Substitutions in an antibody Fv against a bacterial Smr domain-containing protein

Target, a bacterial Smr domain-containing protein (residues without a prefix): MKYKLPELDLHGIYHIEVPAKVNKFLEDNQDNLPVLIITGNSNRMITIVKETVKSKGLEMNVKSHYNLGSFVIS

Starting Fv (heavy chain H: and light chain L:, each numbered sequentially): VH: QVQLQESGPGLVKPSQTLSLTCTVSGGSIDYFAIAWSWIRQPPGKGLEWIGVIVLFGQTFYSPSLKSRVSISWDTSKNQFSLKLSSVTPADTAVYYCARAYNEGNSSWLDYWGQGTMVTVSS VL: QSALTQPPSVSGTPGQSVTISCAGANNDFKNMDRVSWYQQLPGTAPKLMIYKASKRPSGIPDRFSGSKSGNTASLTISGLQAEDEADYYCASIDSSDDSVFGTGTKLTVL

Predicted starting complex, target first:
């Protein structure tokens, strides 16, 4: 059986709210890494998520070379 | 207006490392949604994808070349580079850099450099 | 390794339509949804003509159209002109997440 990664979709979320939502998501899934965070094509969103993920001591990598708005956190 | 220009030696001896640089103008190289690509074309033959570098410096390579290829960037110079080690005459080709834009699980090459011919010969 | 197969050559006369096929194996290219097409005029770099199977970039004439059916994508050039004589490549992403160019098609305008 193949399980889908837990996923947080940030489309439509205000940038000011993103650090809190990402922190909660990572805390809720700390025992179920890796997880997926979807930012879409927003440089500002990607930057905020990167900083937040780094503050948790986790790694952030693109899902693929053709989907640069989705990130695997591990 | 994004523009790409390849540069590097046109002649490389067998067993040496082919090294090329792509200079990008009219846009930032560490911009999201972009995979900065290398493609080659042997004389009279088709196009072959070599690999890409994307944000955070992450790289993806063609499986046929993965053992010999390295792509890197220097964001302060707005450049990305190709190194291909242990070259043979089969690596003789026109080398292109190109911008791959991505959206919705898809990618396409919307800007290309003019290409630079690299000949591998004794 | 996955392949995108194109006819080696096609030809047409000015004013007619030609179609260039790009075929992959079953499921290797997700029903050709992500195919792009490139025109390479003699001695020049490739130029994007079609992306996402059927979309045209700004500045590309609407006589260039893309379509797909099953595991085959097609580029159709209507109102053929002498300047359309070139090599044409499809490209997509295979099931191993590798970018793949098609084998290429030489279009001759008679």

All structures and effects on binding described here came from computational prediction, not from laboratory measurement.

1. H:N102Y/H:N105R was predicted to bind far more weakly than the starting design. In CDR-H3, H:N102 had hydrogen-bonded to target N41 and the L68 backbone, while H:N105 had bonded to N67, and both had rested against Y66. The variant could not be placed reliably on the target. One or both larger side chains may have overfilled this polar site. The starting Fv remained the working design.

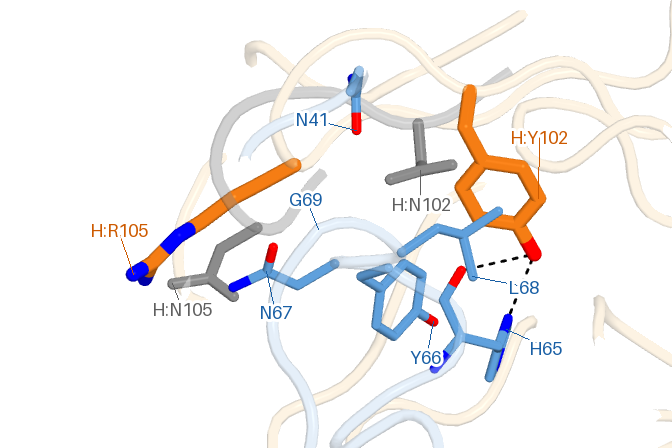
H:N102Y/H:N105R with target N41, H65, Y66, N67, L68 and G69, showing old side chains in gray, new ones in orange and target residues in blue. Dashes in these pictures mark polar contacts in a single prediction; the text counts only contacts that most of the models share.

2. H:L55S/H:E103I was expected to leave affinity about the same. In CDR-H2, H:L55 had packed against target V62, L68 and F71, whereas serine only grazed V62. H:103 in CDR-H3 brushed N41 with either side chain, and the H:F32 backbone gained a hydrogen bond to N43. Either the leucine packing mattered little or other changes offset its loss. Neither substitution was kept.

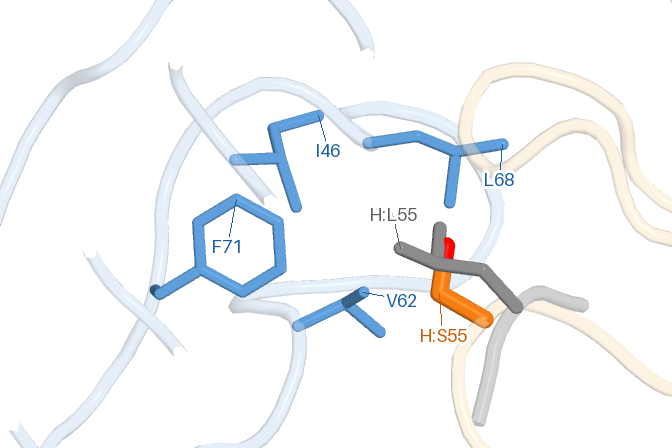
H:L55S with target I46, V62, L68 and F71.

3. H:F56L was computed to be unfavorable for binding. The CDR-H2 phenylalanine had lain against target I46, K50, M60 and F71, but leucine reached only K50 and F71. H:L55 also came away from V62 and L68, and framework residue H:W49 from H65. The broad ring probably covered this largely nonpolar patch better than a smaller, branched side chain could. Phenylalanine stayed.

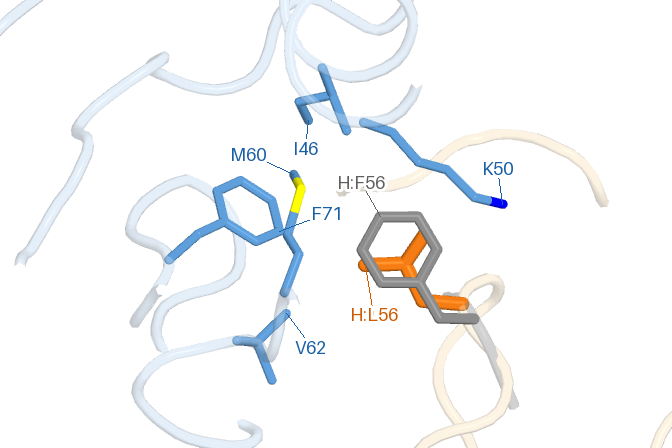
H:F56L with target I46, K50, M60, V62 and F71.

4. H:L55I/L:I93V was expected to enhance affinity. H:I55 made only light contact with target I46, V62 and F71, in place of the firmer packing of leucine, and the shorter L:V93 in CDR-L3 still met Y66. H:N102 exchanged its packing on Y66 for a hydrogen bond to that residue's backbone and contact with N67, while H:S106 formed a backbone-to-backbone bond with Y66. Better seating of CDR-H3 may explain the gain, though neither substitution could be credited alone. This variant became the working design.

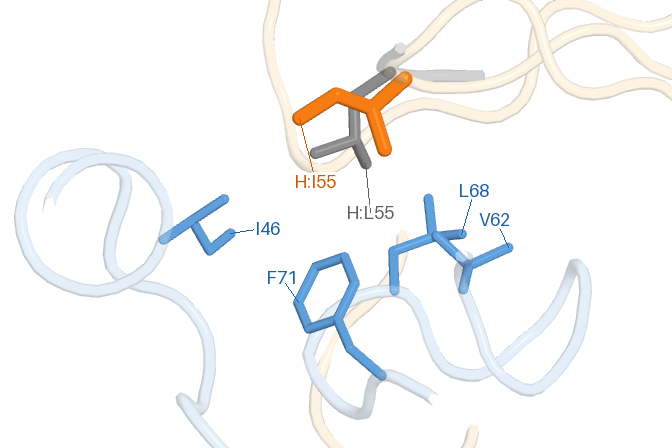
H:L55I with target I46, V62, L68 and F71.

5. With H:F56Y, the Fv was expected to be a weaker binder. In the working design, phenylalanine contacted target K50, M60 and F71, and tyrosine retained only K50. The added hydroxyl would be costly to bury without a hydrogen-bond partner, which may have kept the ring away from the nonpolar residues. The substitution was dropped.

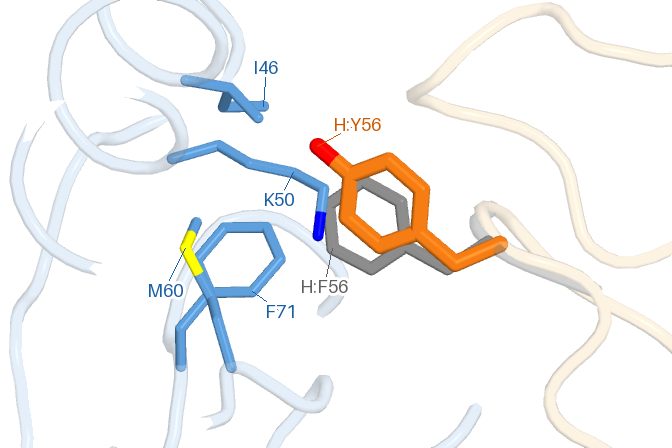
H:F56Y with target I46, K50, M60 and F71.

6. H:N105H was expected to reduce affinity. Histidine preserved the hydrogen bond and packing that asparagine had made with target N67 but no longer lay against Y66, which H:N102 now contacted. Bonding to N67 was therefore not enough by itself, and the bulkier ring perhaps fitted beside this target loop less well than a compact side chain. The working design was unchanged.

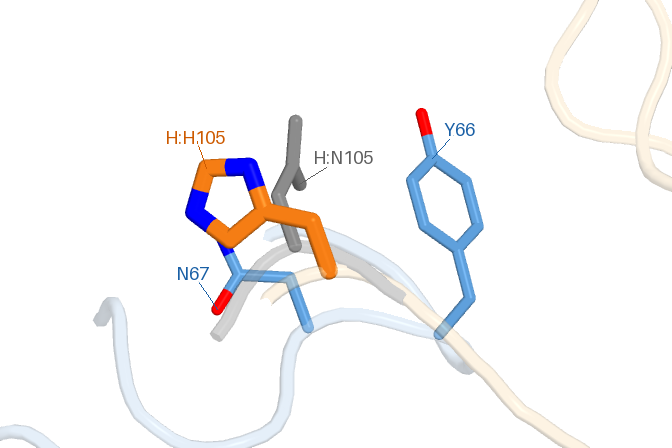
H:N105H with target Y66 and N67.

7. H:Q58H/L:S99M was computed to be strongly unfavorable. H:Q58 in CDR-H2 had packed against target N61 and hydrogen-bonded to the backbone of V62 in a strand, while L:S99 in CDR-L3 had only skimmed H65. No dependable arrangement of the complex emerged. Histidine may have lacked the reach of glutamine, or methionine may have crowded H65. Both were discarded.

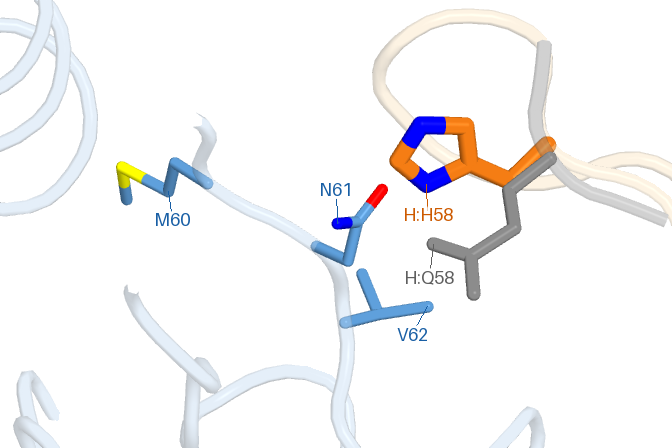
H:Q58H with target M60, N61 and V62.

8. The H:S107F variant was predicted to bind more weakly. The CDR-H3 serine had contacted target Y66, and phenylalanine extended that contact to H65. However, the backbone of L:D97 lost its hydrogen bond to H65, which bonded to L:S99 instead. The large ring seemed to disturb the way the light chain held H65, at a cost exceeding the value of the added packing. Serine was retained.

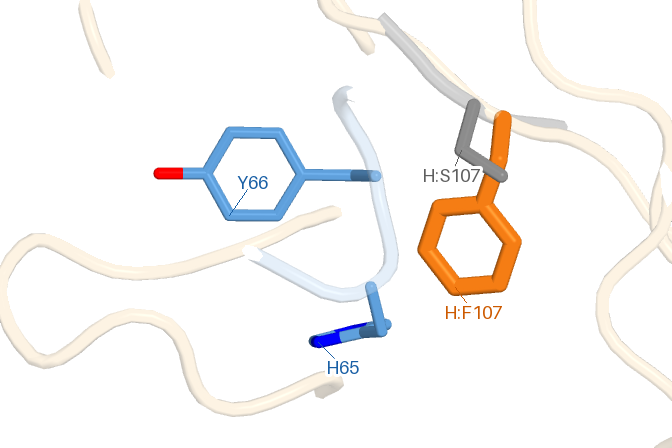
H:S107F with target H65 and Y66.

9. H:I34V/H:V54F was expected to be a much weaker binder. H:V54 in CDR-H2 had sat against target L68, which H:I34 in CDR-H1 touched only lightly. The variant's position on the target was too uncertain to assign new contacts. A phenyl ring in a space suited to valine was a plausible cause, but the pair did not isolate it. The variant was set aside.

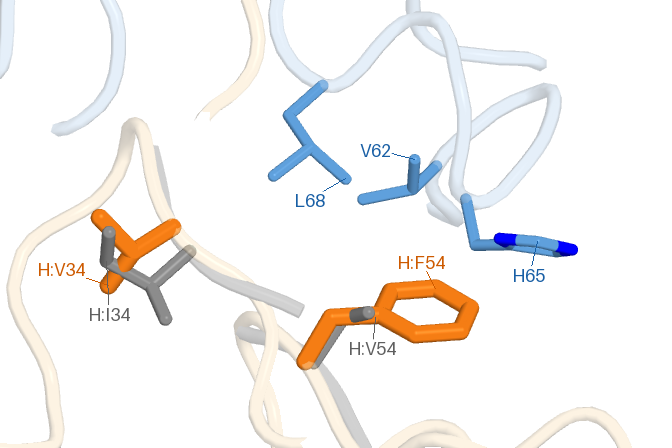
H:I34V/H:V54F with target V62, H65 and L68.

10. Weaker binding was predicted for H:E103S/L:D97N. In CDR-L3, L:N97 reproduced the aspartate's backbone hydrogen bond to target H65 and its bond and packing with Y66. H:103 stayed at the fringe of N41, and H:N102 gained packing on Y66. These contacts did not explain the decline. Each substitution removed a negative charge, so an electrostatic cause was possible. Neither was carried forward.

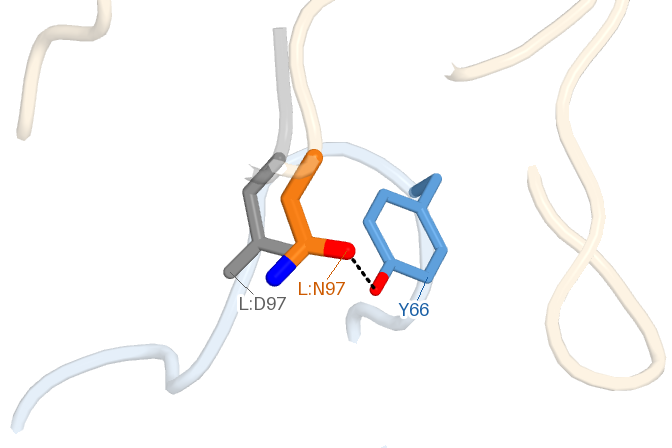
L:D97N with target Y66.

11. H:F60V/H:G104T was expected to reduce affinity sharply. The ring of H:F60 in CDR-H2 had spanned target V62, S64 and H65, and H:G104 in CDR-H3 had made glancing contact with Y66 and N67. The prediction gave no trustworthy binding mode. Valine may have been too short to cover the same surface, or threonine may have hindered a loop shape that glycine allowed. The working design stood.

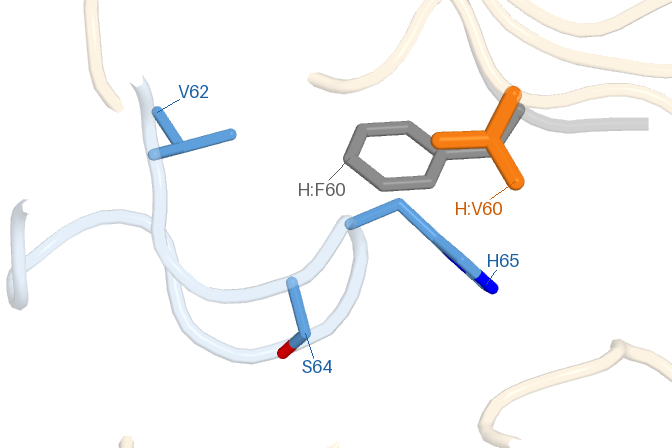
H:F60V with target V62, S64 and H65.

12. With H:N105D, the Fv was predicted to bind more tightly. Aspartate kept the hydrogen bond to target N67, although the packing of asparagine against Y66 and N67 fell away. A carboxylate of nearly the same size may have accepted that bond more strongly. Its charge may also have suited the nearby target K63, though no direct contact was seen. H:N105D joined the working design.

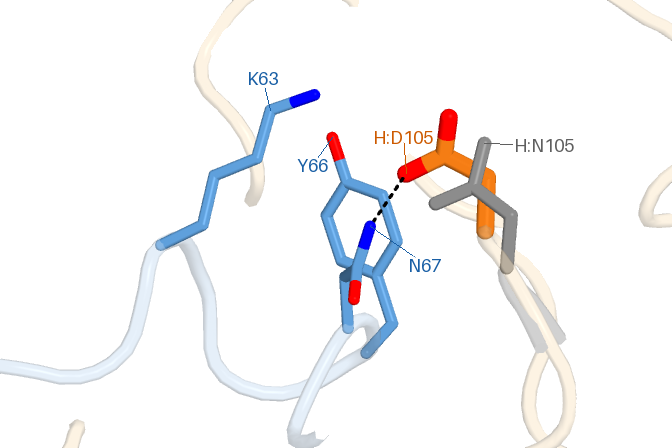
H:N105D with target K63, Y66 and N67.

13. H:D105I/L:D97W was computed to be highly unfavorable. Isoleucine lay against target N67 but could not replace the aspartate's hydrogen bond. Tryptophan kept the backbone bond to H65 and the packing on Y66 while losing the hydrogen bond to Y66, and L:R34 in CDR-L1 also lost contact with Y66. This suggested that the target loop preferred short polar partners to hydrophobic bulk, although the effects of the two substitutions could not be separated. Both aspartates stayed.

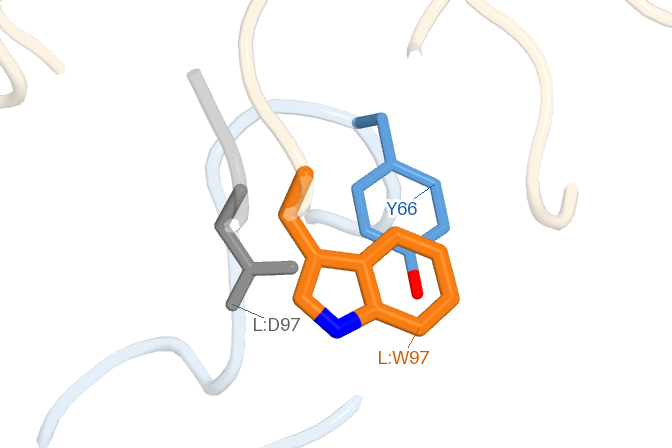
L:D97W with target Y66.

14. Much weaker binding was predicted for H:Y101F/L:S99G. H:101 in CDR-H3 had no consistent target contact with either ring, and glycine lost the faint contact of L:S99 with target H65. Elsewhere, the hydrogen bonds from the H:N102 backbone to N41 and from H:D105 to N67 disappeared. The effect appeared indirect, perhaps because one or both of the removed hydroxyls had supported the binding loops. The pair was not adopted.

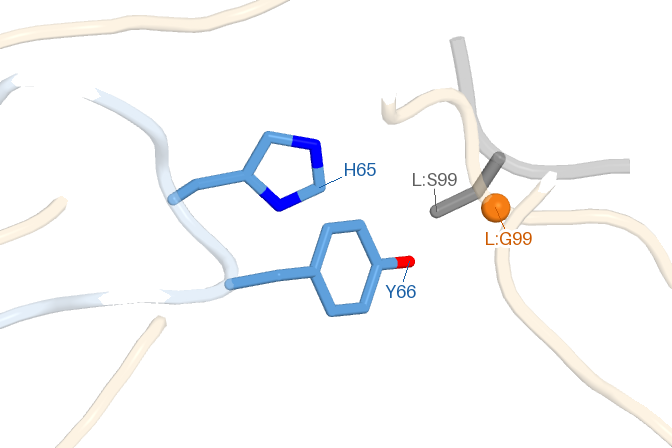
L:S99G with target H65 and Y66.

15. H:G104N/L:D98T was expected to be a weaker binder. Like glycine, H:N104 only grazed target Y66 and N67, while threonine in CDR-L3 lost the marginal contact of L:D98 with H65. Such small differences gave no clear explanation, leaving reduced loop flexibility and the lost negative charge as possibilities. The working design did not change.

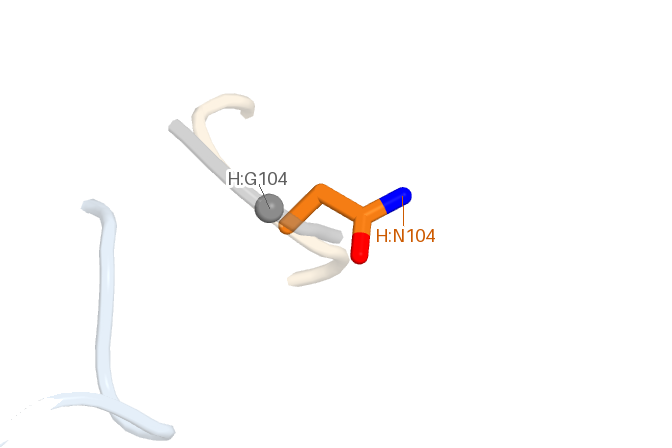
Close-up of H:G104N.

16. H:F32A/H:I34V was computed to be favorable for binding. In CDR-H1, H:F32 had covered target N41, S42, N43 and I46. Alanine packed only against N43, but its backbone and that of H:D30 now hydrogen-bonded to that residue. H:V34 still just brushed L68, H:I55 settled against F71, and H:N102 bonded to N41 through its side chain instead of its backbone. Less bulk may have let CDR-H1 approach this polar surface more closely. Both substitutions entered the working design, and the tolerance of H:I34V here pointed toward H:V54F as the likelier problem in variant 9.

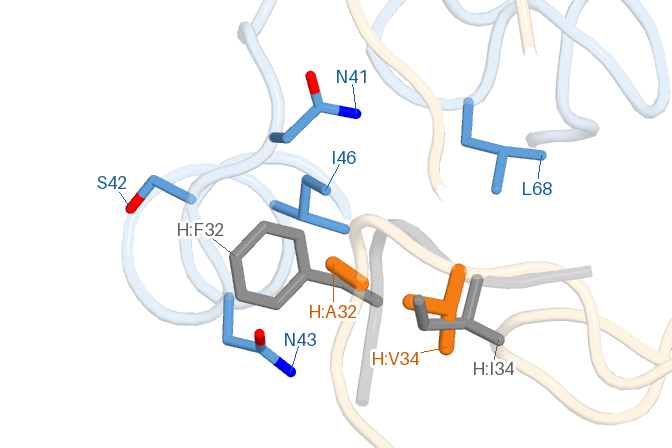
H:F32A/H:I34V with target N41, S42, N43, I46 and L68.

17. H:Y31E/H:S106I was predicted to bind about as tightly as the working design. H:31 in CDR-H1 remained at the edge of target N43. H:106 kept its backbone-to-backbone bond with Y66, which probably made its side chain less important. H:D105 traded its hydrogen bond to N67 for packing, H:F60 gained contact with S64, and H:N102 returned to bonding N41 through its backbone. Neither substitution was kept.

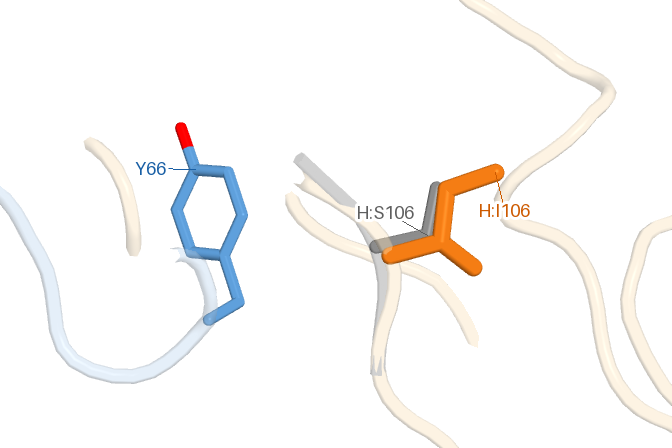
H:S106I with target Y66.

The best design was variant 16, which carried H:F32A/H:I34V/H:L55I/H:N105D/L:I93V. It was predicted to bind far more tightly than the starting Fv, and its interface was modelled with confidence.

Final Fv: VH: QVQLQESGPGLVKPSQTLSLTCTVSGGSIDYAAVAWSWIRQPPGKGLEWIGVIVIFGQTFYSPSLKSRVSISWDTSKNQFSLKLSSVTPADTAVYYCARAYNEGDSSWLDYWGQGTMVTVSS VL: QSALTQPPSVSGTPGQSVTISCAGANNDFKNMDRVSWYQQLPGTAPKLMIYKASKRPSGIPDRFSGSKSGNTASLTISGLQAEDEADYYCASVDSSDDSVFGTGTKLTVL

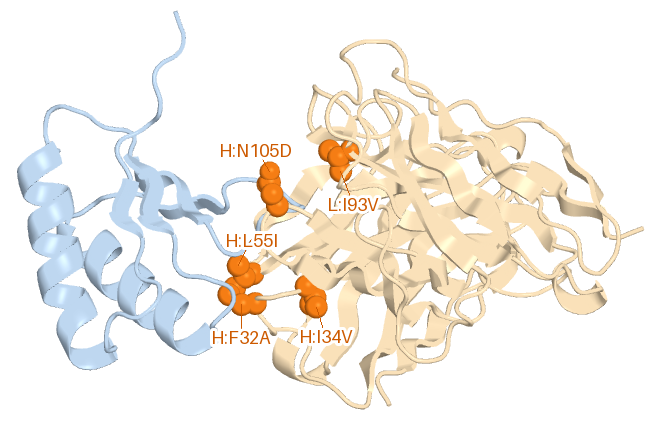
The whole final complex, with the target in pale blue, the binder in pale orange and side chains that differ from the start as orange spheres.

The predictions favored a binder that surrounded the target loop from H65 to L68 with compact, mostly polar residues. H:N102, H:D105, L:D97 and the H:S106 backbone supplied hydrogen bonds, while H:S107, L:R34 and L:V93 packed around Y66. Aspartate was preferred to asparagine or histidine at H:105, and serine to phenylalanine at H:107.

Along the target's strands and helix, the predictions favored a largely hydrophobic CDR-H2. Phenylalanine at H:56, facing I46 and K50, did better than leucine or tyrosine. The best design also had H:V54 against V62 and L68, H:I55 against I46 and F71, and H:F60 joining H:W49 and H:V52 around H65, with H:Q58 bonding to the V62 backbone. Near N41 and N43, the favored CDR-H1 had smaller residues at H:32 and H:34 together and bonded through its backbone.

The changes to avoid, according to the predictions, were mainly added bulk beside the H65 to L68 loop and loss of the H:56 phenylalanine. Paired variants that removed the acid at L:97 or L:98, the ring at H:60 or the glycine at H:104, or that altered H:Q58, H:Y101 or L:S99, were also disfavored, though the individual contributions remained unresolved.